User: Which surface does this nanobody cover on its target, a thioredoxin domain-containing protein from a Marinimicrobia bacterium?

Target: MFSLRKEFSTVFFVASILSAQFGELPPIKFDLTNGERIKFEDLSKKELVLIDYWALWCAPCLNKMSHLDRFQKEFASKGLKIISVNIDSERSISKVKSYIRSKGYSMLIAFDSSKENFRLVNGISIPYTILVNTEGKILYRHSGYVPGDEDILRKKIEIALNIPSGNS

Starting nanobody: QVQLQESGGGLVQPGGSLRLSCAASGSISKIFLVGWYRQAPGKQREPVAISLDEDDLDYAEPVKGRFTISRDNAQNKVYLQMNSLKPEDTAVYYCWLLTLDSDKISWGQGTQVTVSS

The predicted pose of the binder on its target:
Amino acid sequence: MFSLRKEFSTVFFVASILSAQFGELPPIKFDLTNGERIKFEDLSKKELVLIDYWALWCAPCLNKMSHLDRFQKEFASKGLKIISVNIDSERSISKVKSYIRSKGYSMLIAFDSSKENFRLVNGISIPYTILVNTEGKILYRHSGYVPGDEDILRKKIEIALNIPSGNS
Amino acid sequence: QVQLQESGGGLVQPGGSLRLSCAASGSISKIFLVGWYRQAPGKQREPVAISLDEDDLDYAEPVKGRFTISRDNAQNKVYLQMNSLKPEDTAVYYCWLLTLDSDKISWGQGTQVTVSS
Repeated sequence: MFSLRKEFSTVFFVASILSAQFGELPPIKFDLTNGERIKFEDLSKKELVLIDYWALWCAPCLNKMSHLDRFQKEFASKGLKIISVNIDSERSISKVKSYIRSKGYSMLIAFDSSKENFRLVNGISIPYTILVNTEGKILYRHSGYVPGDEDILRKKIEIALNIPSGNS
Repeated sequence: QVQLQESGGGLVQPGGSLRLSCAASGSISKIFLVGWYRQAPGKQREPVAISLDEDDLDYAEPVKGRFTISRDNAQNKVYLQMNSLKPEDTAVYYCWLLTLDSDKISWGQGTQVTVSS
């Protein structure tokens, strides 16, 4: 026989409001490779959003991209949308497009040649990853990449999508 | 699989020059990107220079105007000419490359550069 007891804590309403303010992204826009421009908030209302900032000169970024492609394929039907935002200079856009075309990545690719988008999200160095839920809350923010970090990111995604972690 | 070996490091006085070389061997398909990273003691690896293609070169701000990356595609070698060296340039220098048929970056073992009076 199970006893149900609910413990209520109302003492932290003020702290919760302050935490929500620090946990939100400013309004940002994505210039997609197809020329379309979309707003972050239009995506985040519908799906869990992972934002990745990368450049061709960033070797660890390139290692990470294949893992992001795998996650987009695996979790797309479960409500994940990945946007990889390129910060190479404008003169490199054709080389970036050639790279993306060669790899055939399944996630959205956007350009941020001016780095305005990157600065708005307090980007300092790449690789840079932000995971945001449908309530607009930042669930994960990380700079850098070493092999194995994708396992941490996968667990964050699974938790956010309410998927049990498997030993596969 | 590609193996990379750097050479040309050493001790040099401030204001001096060094030329680093990176020899690529093994099963080398089309090289898409080549570049140089460096790692100073107690710091993370940082980018130095990249060759996106023969005429599309880019450099980290601290080395711009002092360092030049180049390639010799016939010999599968990559070079880094380092001029006007400063103590801040002291690091292990690594070459790296990517081919389009691989998801894995190839790294060299590194060569030490020390700039000290």

Reply: It covers two neighbouring patches of the target. One is largely hydrophobic, running from loop residues L56 and W57 into a helix bearing A59, P60 and L62. The other is helical and rich in positive charge, with R91, K95, Y99 and K103. Numbering runs sequentially along each chain and follows no antibody scheme. All structures and outcomes here are computed predictions, and none comes from an experiment.

User: The first round is F32L, in CDR1. Compared with the starting design, is binding predicted to improve?

Reply: No, predicted binding declines sharply. The binder's F32 rests against target K95 and Y99, whereas the leucine variant cannot be placed reliably, so its contacts are unknown. A flat aromatic ring may fit against the tyrosine and the lysine's carbon chain in a way leucine cannot. F32 stays.

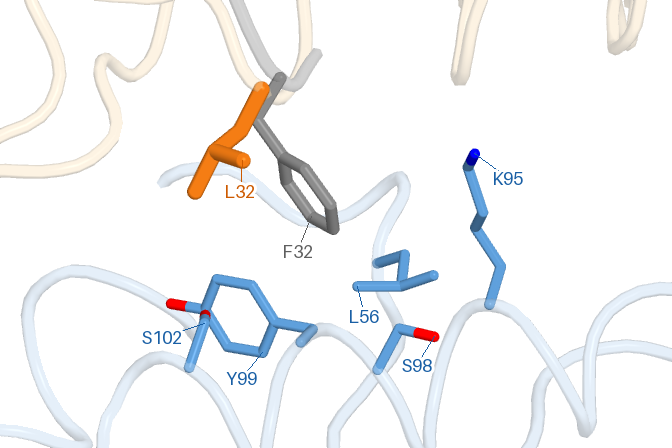
F32L is shown with target L56, K95, S98, Y99 and S102, with the old side chain gray, the new one orange and target residues blue. The close-ups each come from a single predicted structure, whose polar contacts are dashed; the discussion ignores those that don't recur across predictions.

User: Say whether L57S, in CDR2, raises predicted binding.

Reply: It does, and L57S is carried forward. Both leucine and serine hydrogen-bond to target R91 through the backbone, so the contacts do not explain the gain. Possibly a small polar side chain is more comfortable where leucine has no target surface to lie against.

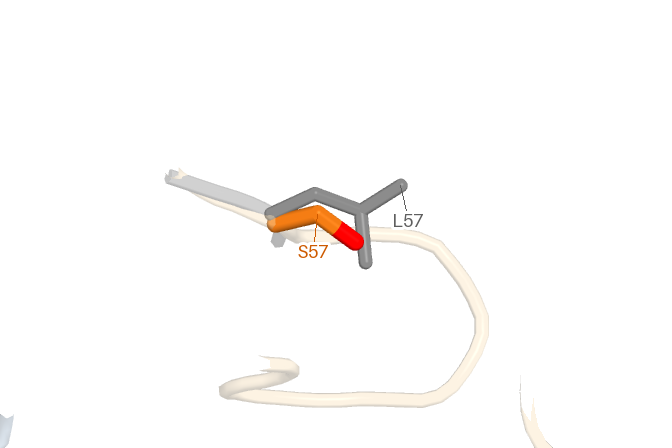
L57S is shown with no target residue near enough to draw.

User: Might D103P, in CDR3, be expected to bind more poorly than the best design so far?

Reply: No, predicted binding is similar. The binder's D103 sits against target S66 and forms a salt bridge with target K103, while proline only grazes that lysine. The bridge apparently adds little, perhaps because water competes for both charges. With no gain, D103 stays.

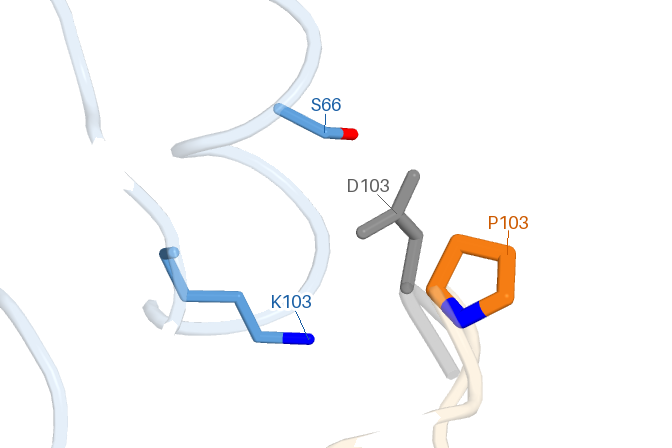
D103P is shown with target S66 and K103.

User: If the best design so far acquires F32P, which way does binding move?

Reply: Steeply downward, the prediction says. Phenylalanine lies against target K95 and Y99, and with proline no dependable binding arrangement emerges. Proline may distort CDR1, but since leucine also fares badly, loss of the aromatic ring is the simpler shared explanation. F32 is retained.

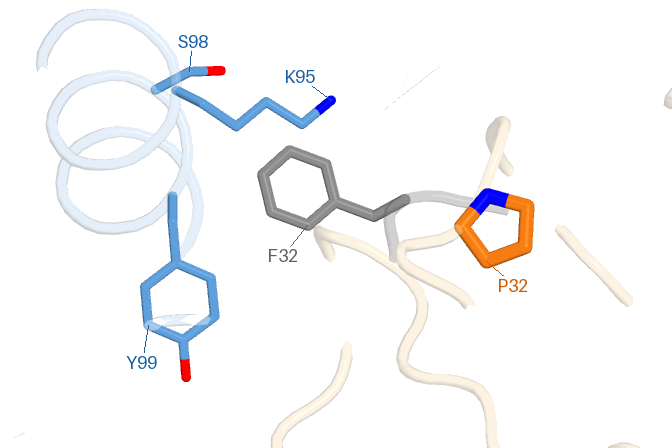
F32P is overlaid on the earlier design's pose, with target K95, S98 and Y99.

User: Against the best design so far, does K104G in CDR3 improve binding?

Reply: Yes, predicted binding improves, so the best design so far becomes L57S+K104G. Lysine and glycine alike only brush target N63, and the binder's D103 actually loses its contact with target S66 and its salt bridge to target K103. The contacts therefore don't account for the gain. Removing a positive charge may help against a site that already carries several.

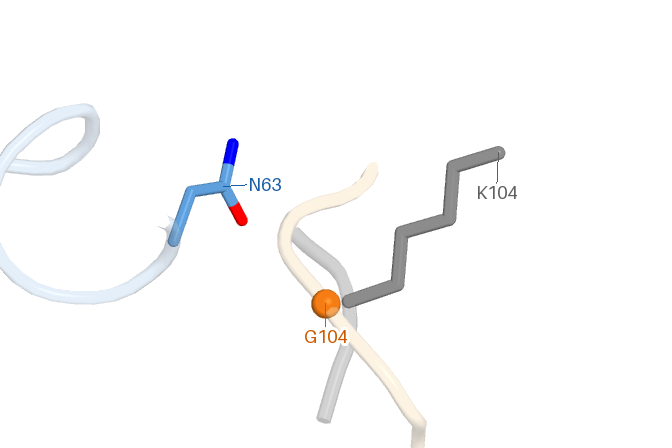
K104G is shown with target N63.

User: Does S102E, also in CDR3, raise binding?

Reply: It doesn't; computed binding is flat. The binder's residue 102 hydrogen-bonds to target K103 through its backbone in both versions. Glutamate might seem a natural partner for that lysine, but it forms no salt bridge, which probably explains the lack of benefit. Serine stays.

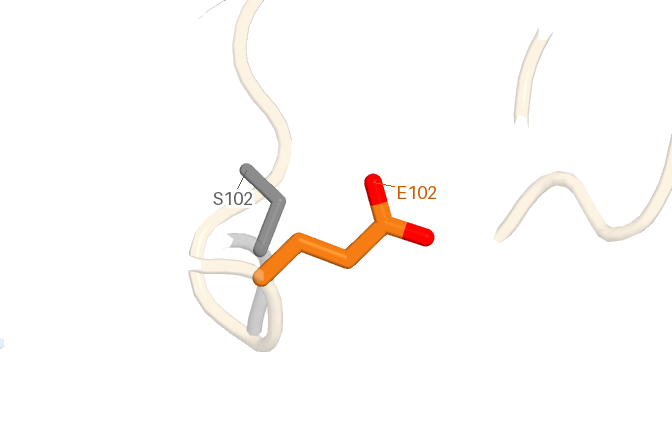
S102E is shown without target residues, as none lies close enough.

User: Would D58N, in CDR2, be expected to weaken binding?

Reply: Yes, poorer binding is expected. The binder's D58 forms a salt bridge with target R91, and asparagine makes only a hydrogen bond to it. The two side chains are nearly the same size and shape, which points to the negative charge as the useful feature. D58 is kept.

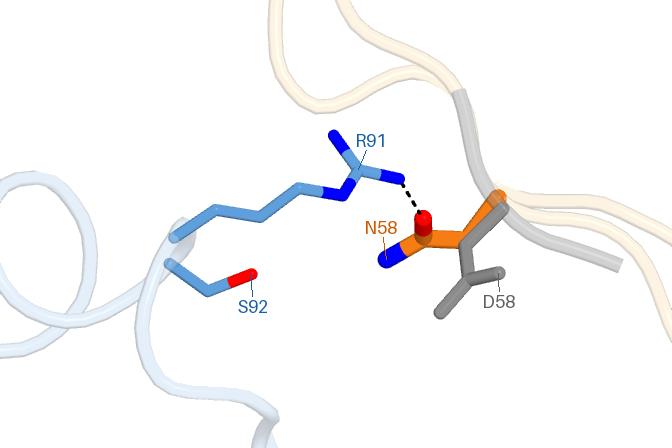
D58N is shown with target R91 and S92.

User: Suppose the best design so far takes on I105T, in CDR3. Where does binding go?

Reply: Downward, by the prediction. The binder's I105 nestles against target A59 and L62 and makes a backbone hydrogen bond to target N63. Threonine keeps only the A59 contact. Packing also disappears between binder Y37 and target A59, and between binder L52 and target L56. A hydroxyl probably suits this nonpolar spot poorly, and the change is dropped.

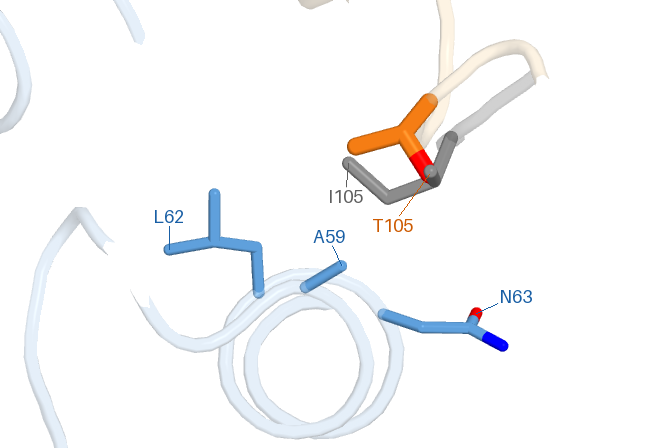
I105T is shown with target A59, L62 and N63.

User: Does the L100Y version, changed in CDR3, bind better than the best design so far?

Reply: No, modelled binding declines. The binder's L100 leans on target S102 and makes a backbone hydrogen bond to target K103. Tyrosine loses both interactions and merely skims target K95, S98, S102 and K103. Its larger, rigid ring may be unable to settle where leucine does, so L100 remains.

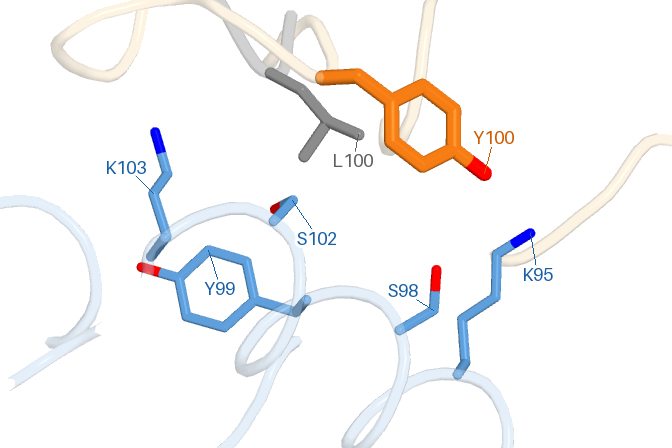
L100Y is shown with target K95, S98, Y99, S102 and K103.

User: Say whether G104N raises binding.

Reply: It doesn't; predicted binding is level, and G104 stays. Asparagine, like glycine, hardly reaches target N63. Binder I50 gains contact with target L56, and binder D103 with target S66, to no net benefit. This suggests that the earlier gain at this position owes more to removing lysine than to glycine's flexibility.

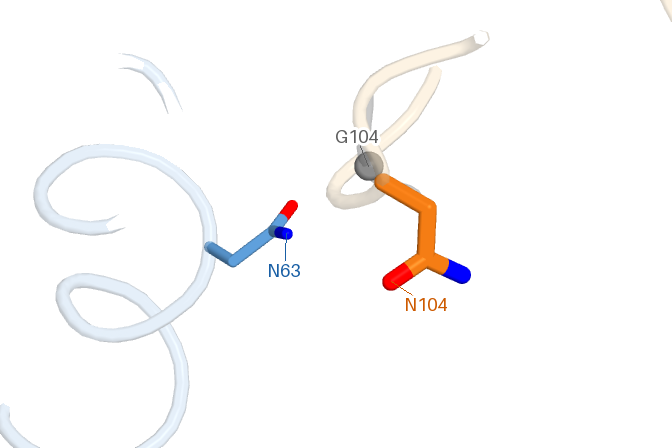
G104N is shown with target N63.

User: Might the L52V variant, changed in CDR2, bind more poorly?

Reply: Yes, far poorer binding is expected. The binder's L52 presses against target L56 and makes a backbone hydrogen bond to target K95. Valine loses both and lies against K95 instead. Being shorter and branched nearer the backbone, it probably cannot reach the target's leucine. L52 is retained.

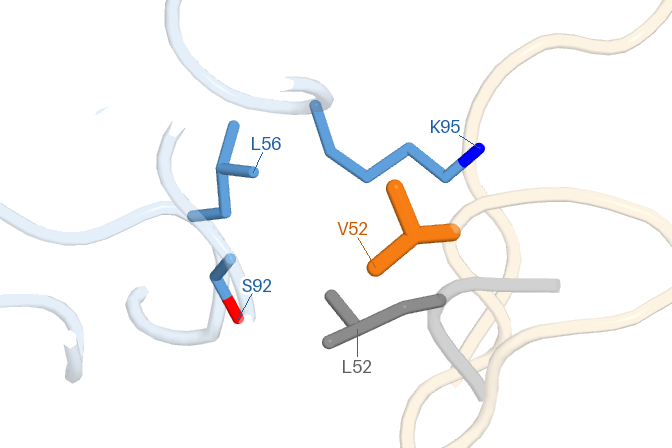
L52V is shown with target L56, S92 and K95.

User: If I105N enters the best design so far, which direction does binding take?

Reply: It is predicted to fall a long way. Asparagine hydrogen-bonds to target N63 but gives up isoleucine's packing against target A59 and L62, and binder L52 parts from target L56. New contacts, binder L98 with target L62 and binder L100 with target Y99, do not compensate. As with threonine, a polar group seems a poor substitute for hydrophobic contact here, and the change is discarded.

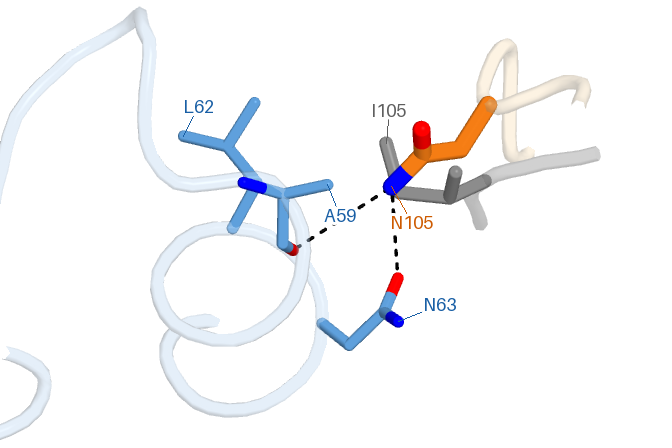
I105N is shown with target A59, L62 and N63.

User: Compared with the best design so far, does I105W improve binding?

Reply: No, computed binding declines. In place of isoleucine's contacts with target A59, L62 and N63, tryptophan lies against target W57 and A59 and hydrogen-bonds to the backbone of target L56. The nanobody shifts, so that its L33, L52 and D58 gain contacts with target K95, S92 and S89, respectively. Meanwhile its Y37 and W96 lose their packing against target A59, and its L52 leaves target L56. The ring is probably too bulky for the original fit and is not adopted.

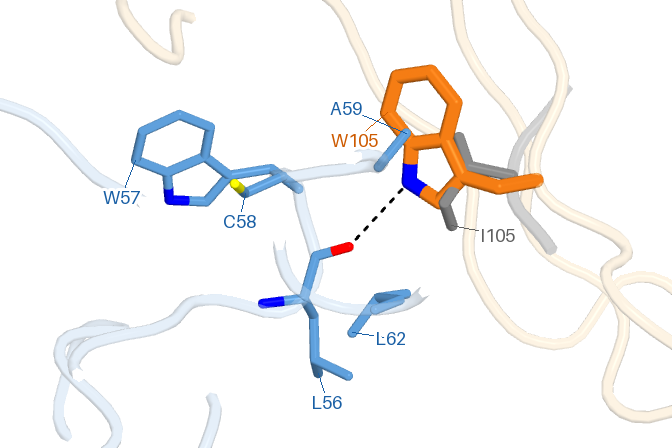
I105W is shown with the old binder overlaid on the new pose, beside target L56, W57, C58, A59 and L62.

User: Does I105V raise predicted binding?

Reply: It does, making L57S+K104G+I105V the best design so far. Valine preserves isoleucine's packing against target A59 and L62 and the backbone hydrogen bond to target N63. Elsewhere, binder I50 meets target L56, binder D53 forms a salt bridge with target K95, and binder D58 settles against target R91. A slightly smaller hydrophobic group may let CDR2 seat more closely. Threonine has nearly valine's shape, so their contrast suggests that nonpolar character matters as well as size.

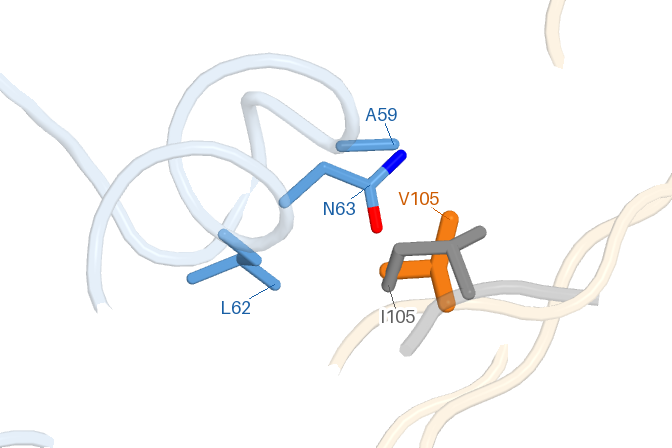
I105V is shown with target A59, L62 and N63.

User: Should I expect poorer binding from I50T, in CDR2?

Reply: No, similar binding is expected. The binder's I50 touches target L56 and W57, while threonine keeps only W57. Binder D58 also stops packing against target R91 and comes near the like-charged target D88. These look like losses, so the contacts don't fully explain the even result, though holding W57 may be enough. I50 stays.

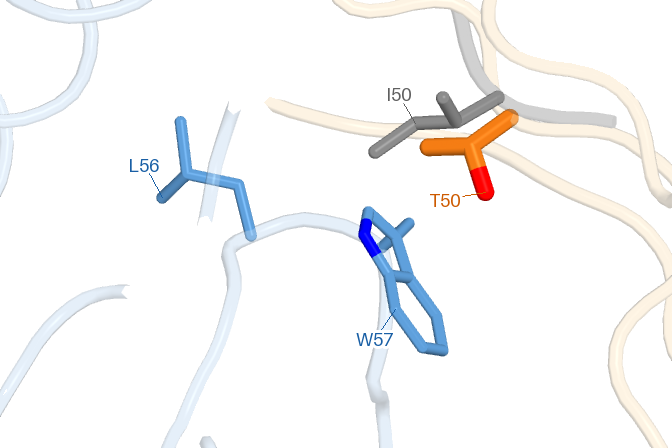
I50T is shown with target L56 and W57.

User: If the best design so far, now carrying V105, acquires L52V, which way does binding move?

Reply: Downward, according to the prediction. This time valine keeps both leucine's packing against target K95 and the backbone hydrogen bond to it, but it again loses target L56. Binder D58 also loses its packing against target R91. The surviving hydrogen bond may explain why the drop is milder than in the earlier round, while the missing L56 contact is common to both. L52 stays.

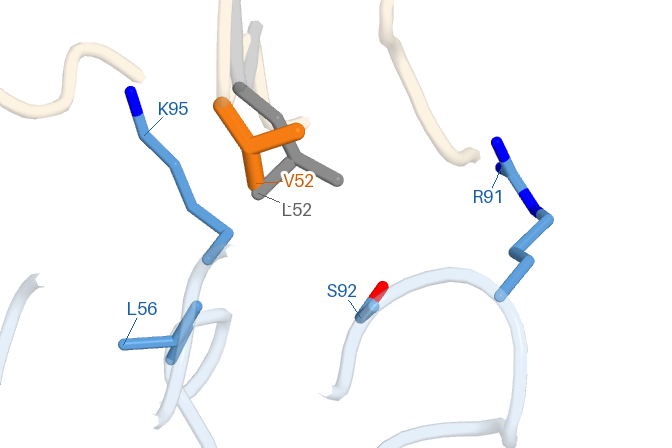
L52V is shown with target L56, R91, S92 and K95.

User: Which design is best overall?

Reply: It is L57S+K104G+I105V, which is predicted to bind far better than the starting nanobody and has a confidently modelled interface.

Final nanobody: QVQLQESGGGLVQPGGSLRLSCAASGSISKIFLVGWYRQAPGKQREPVAISLDEDDSDYAEPVKGRFTISRDNAQNKVYLQMNSLKPEDTAVYYCWLLTLDSDGVSWGQGTQVTVSS

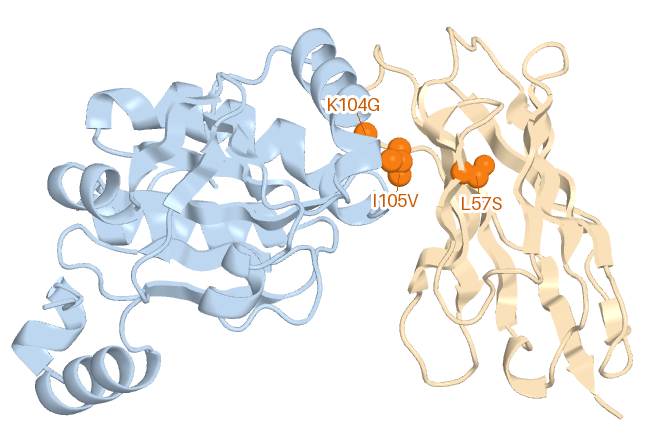
The whole final complex is shown with the target pale blue, the binder pale orange and the side chains changed by L57S+K104G+I105V as orange spheres.

User: What does this target want from a binder?

Reply: The predictions favor closely fitted hydrophobic side chains: on the binder, an aromatic F32 against target K95 and Y99, a leucine at 52 long enough to reach target L56, L100 against target S102, and a compact valine at 105 on target A59 and L62. Binder L33, Y37, P47, W96 and W107 also cover the hydrophobic patch, though no round tests them.

For the positive patch, they favor a negative charge at binder 58, facing target R91. Binder D53 and D56 add untested salt bridges to target K95 and R91. Serine is preferred to leucine at binder 57, and glycine or asparagine to lysine at 104, while binder positions 50, 102 and 103 tolerate the changes tried.

They disfavor removing the binder's ring at 32, shortening 52, neutralizing 58, enlarging 100 to tyrosine, and placing a polar or bulky side chain at 105.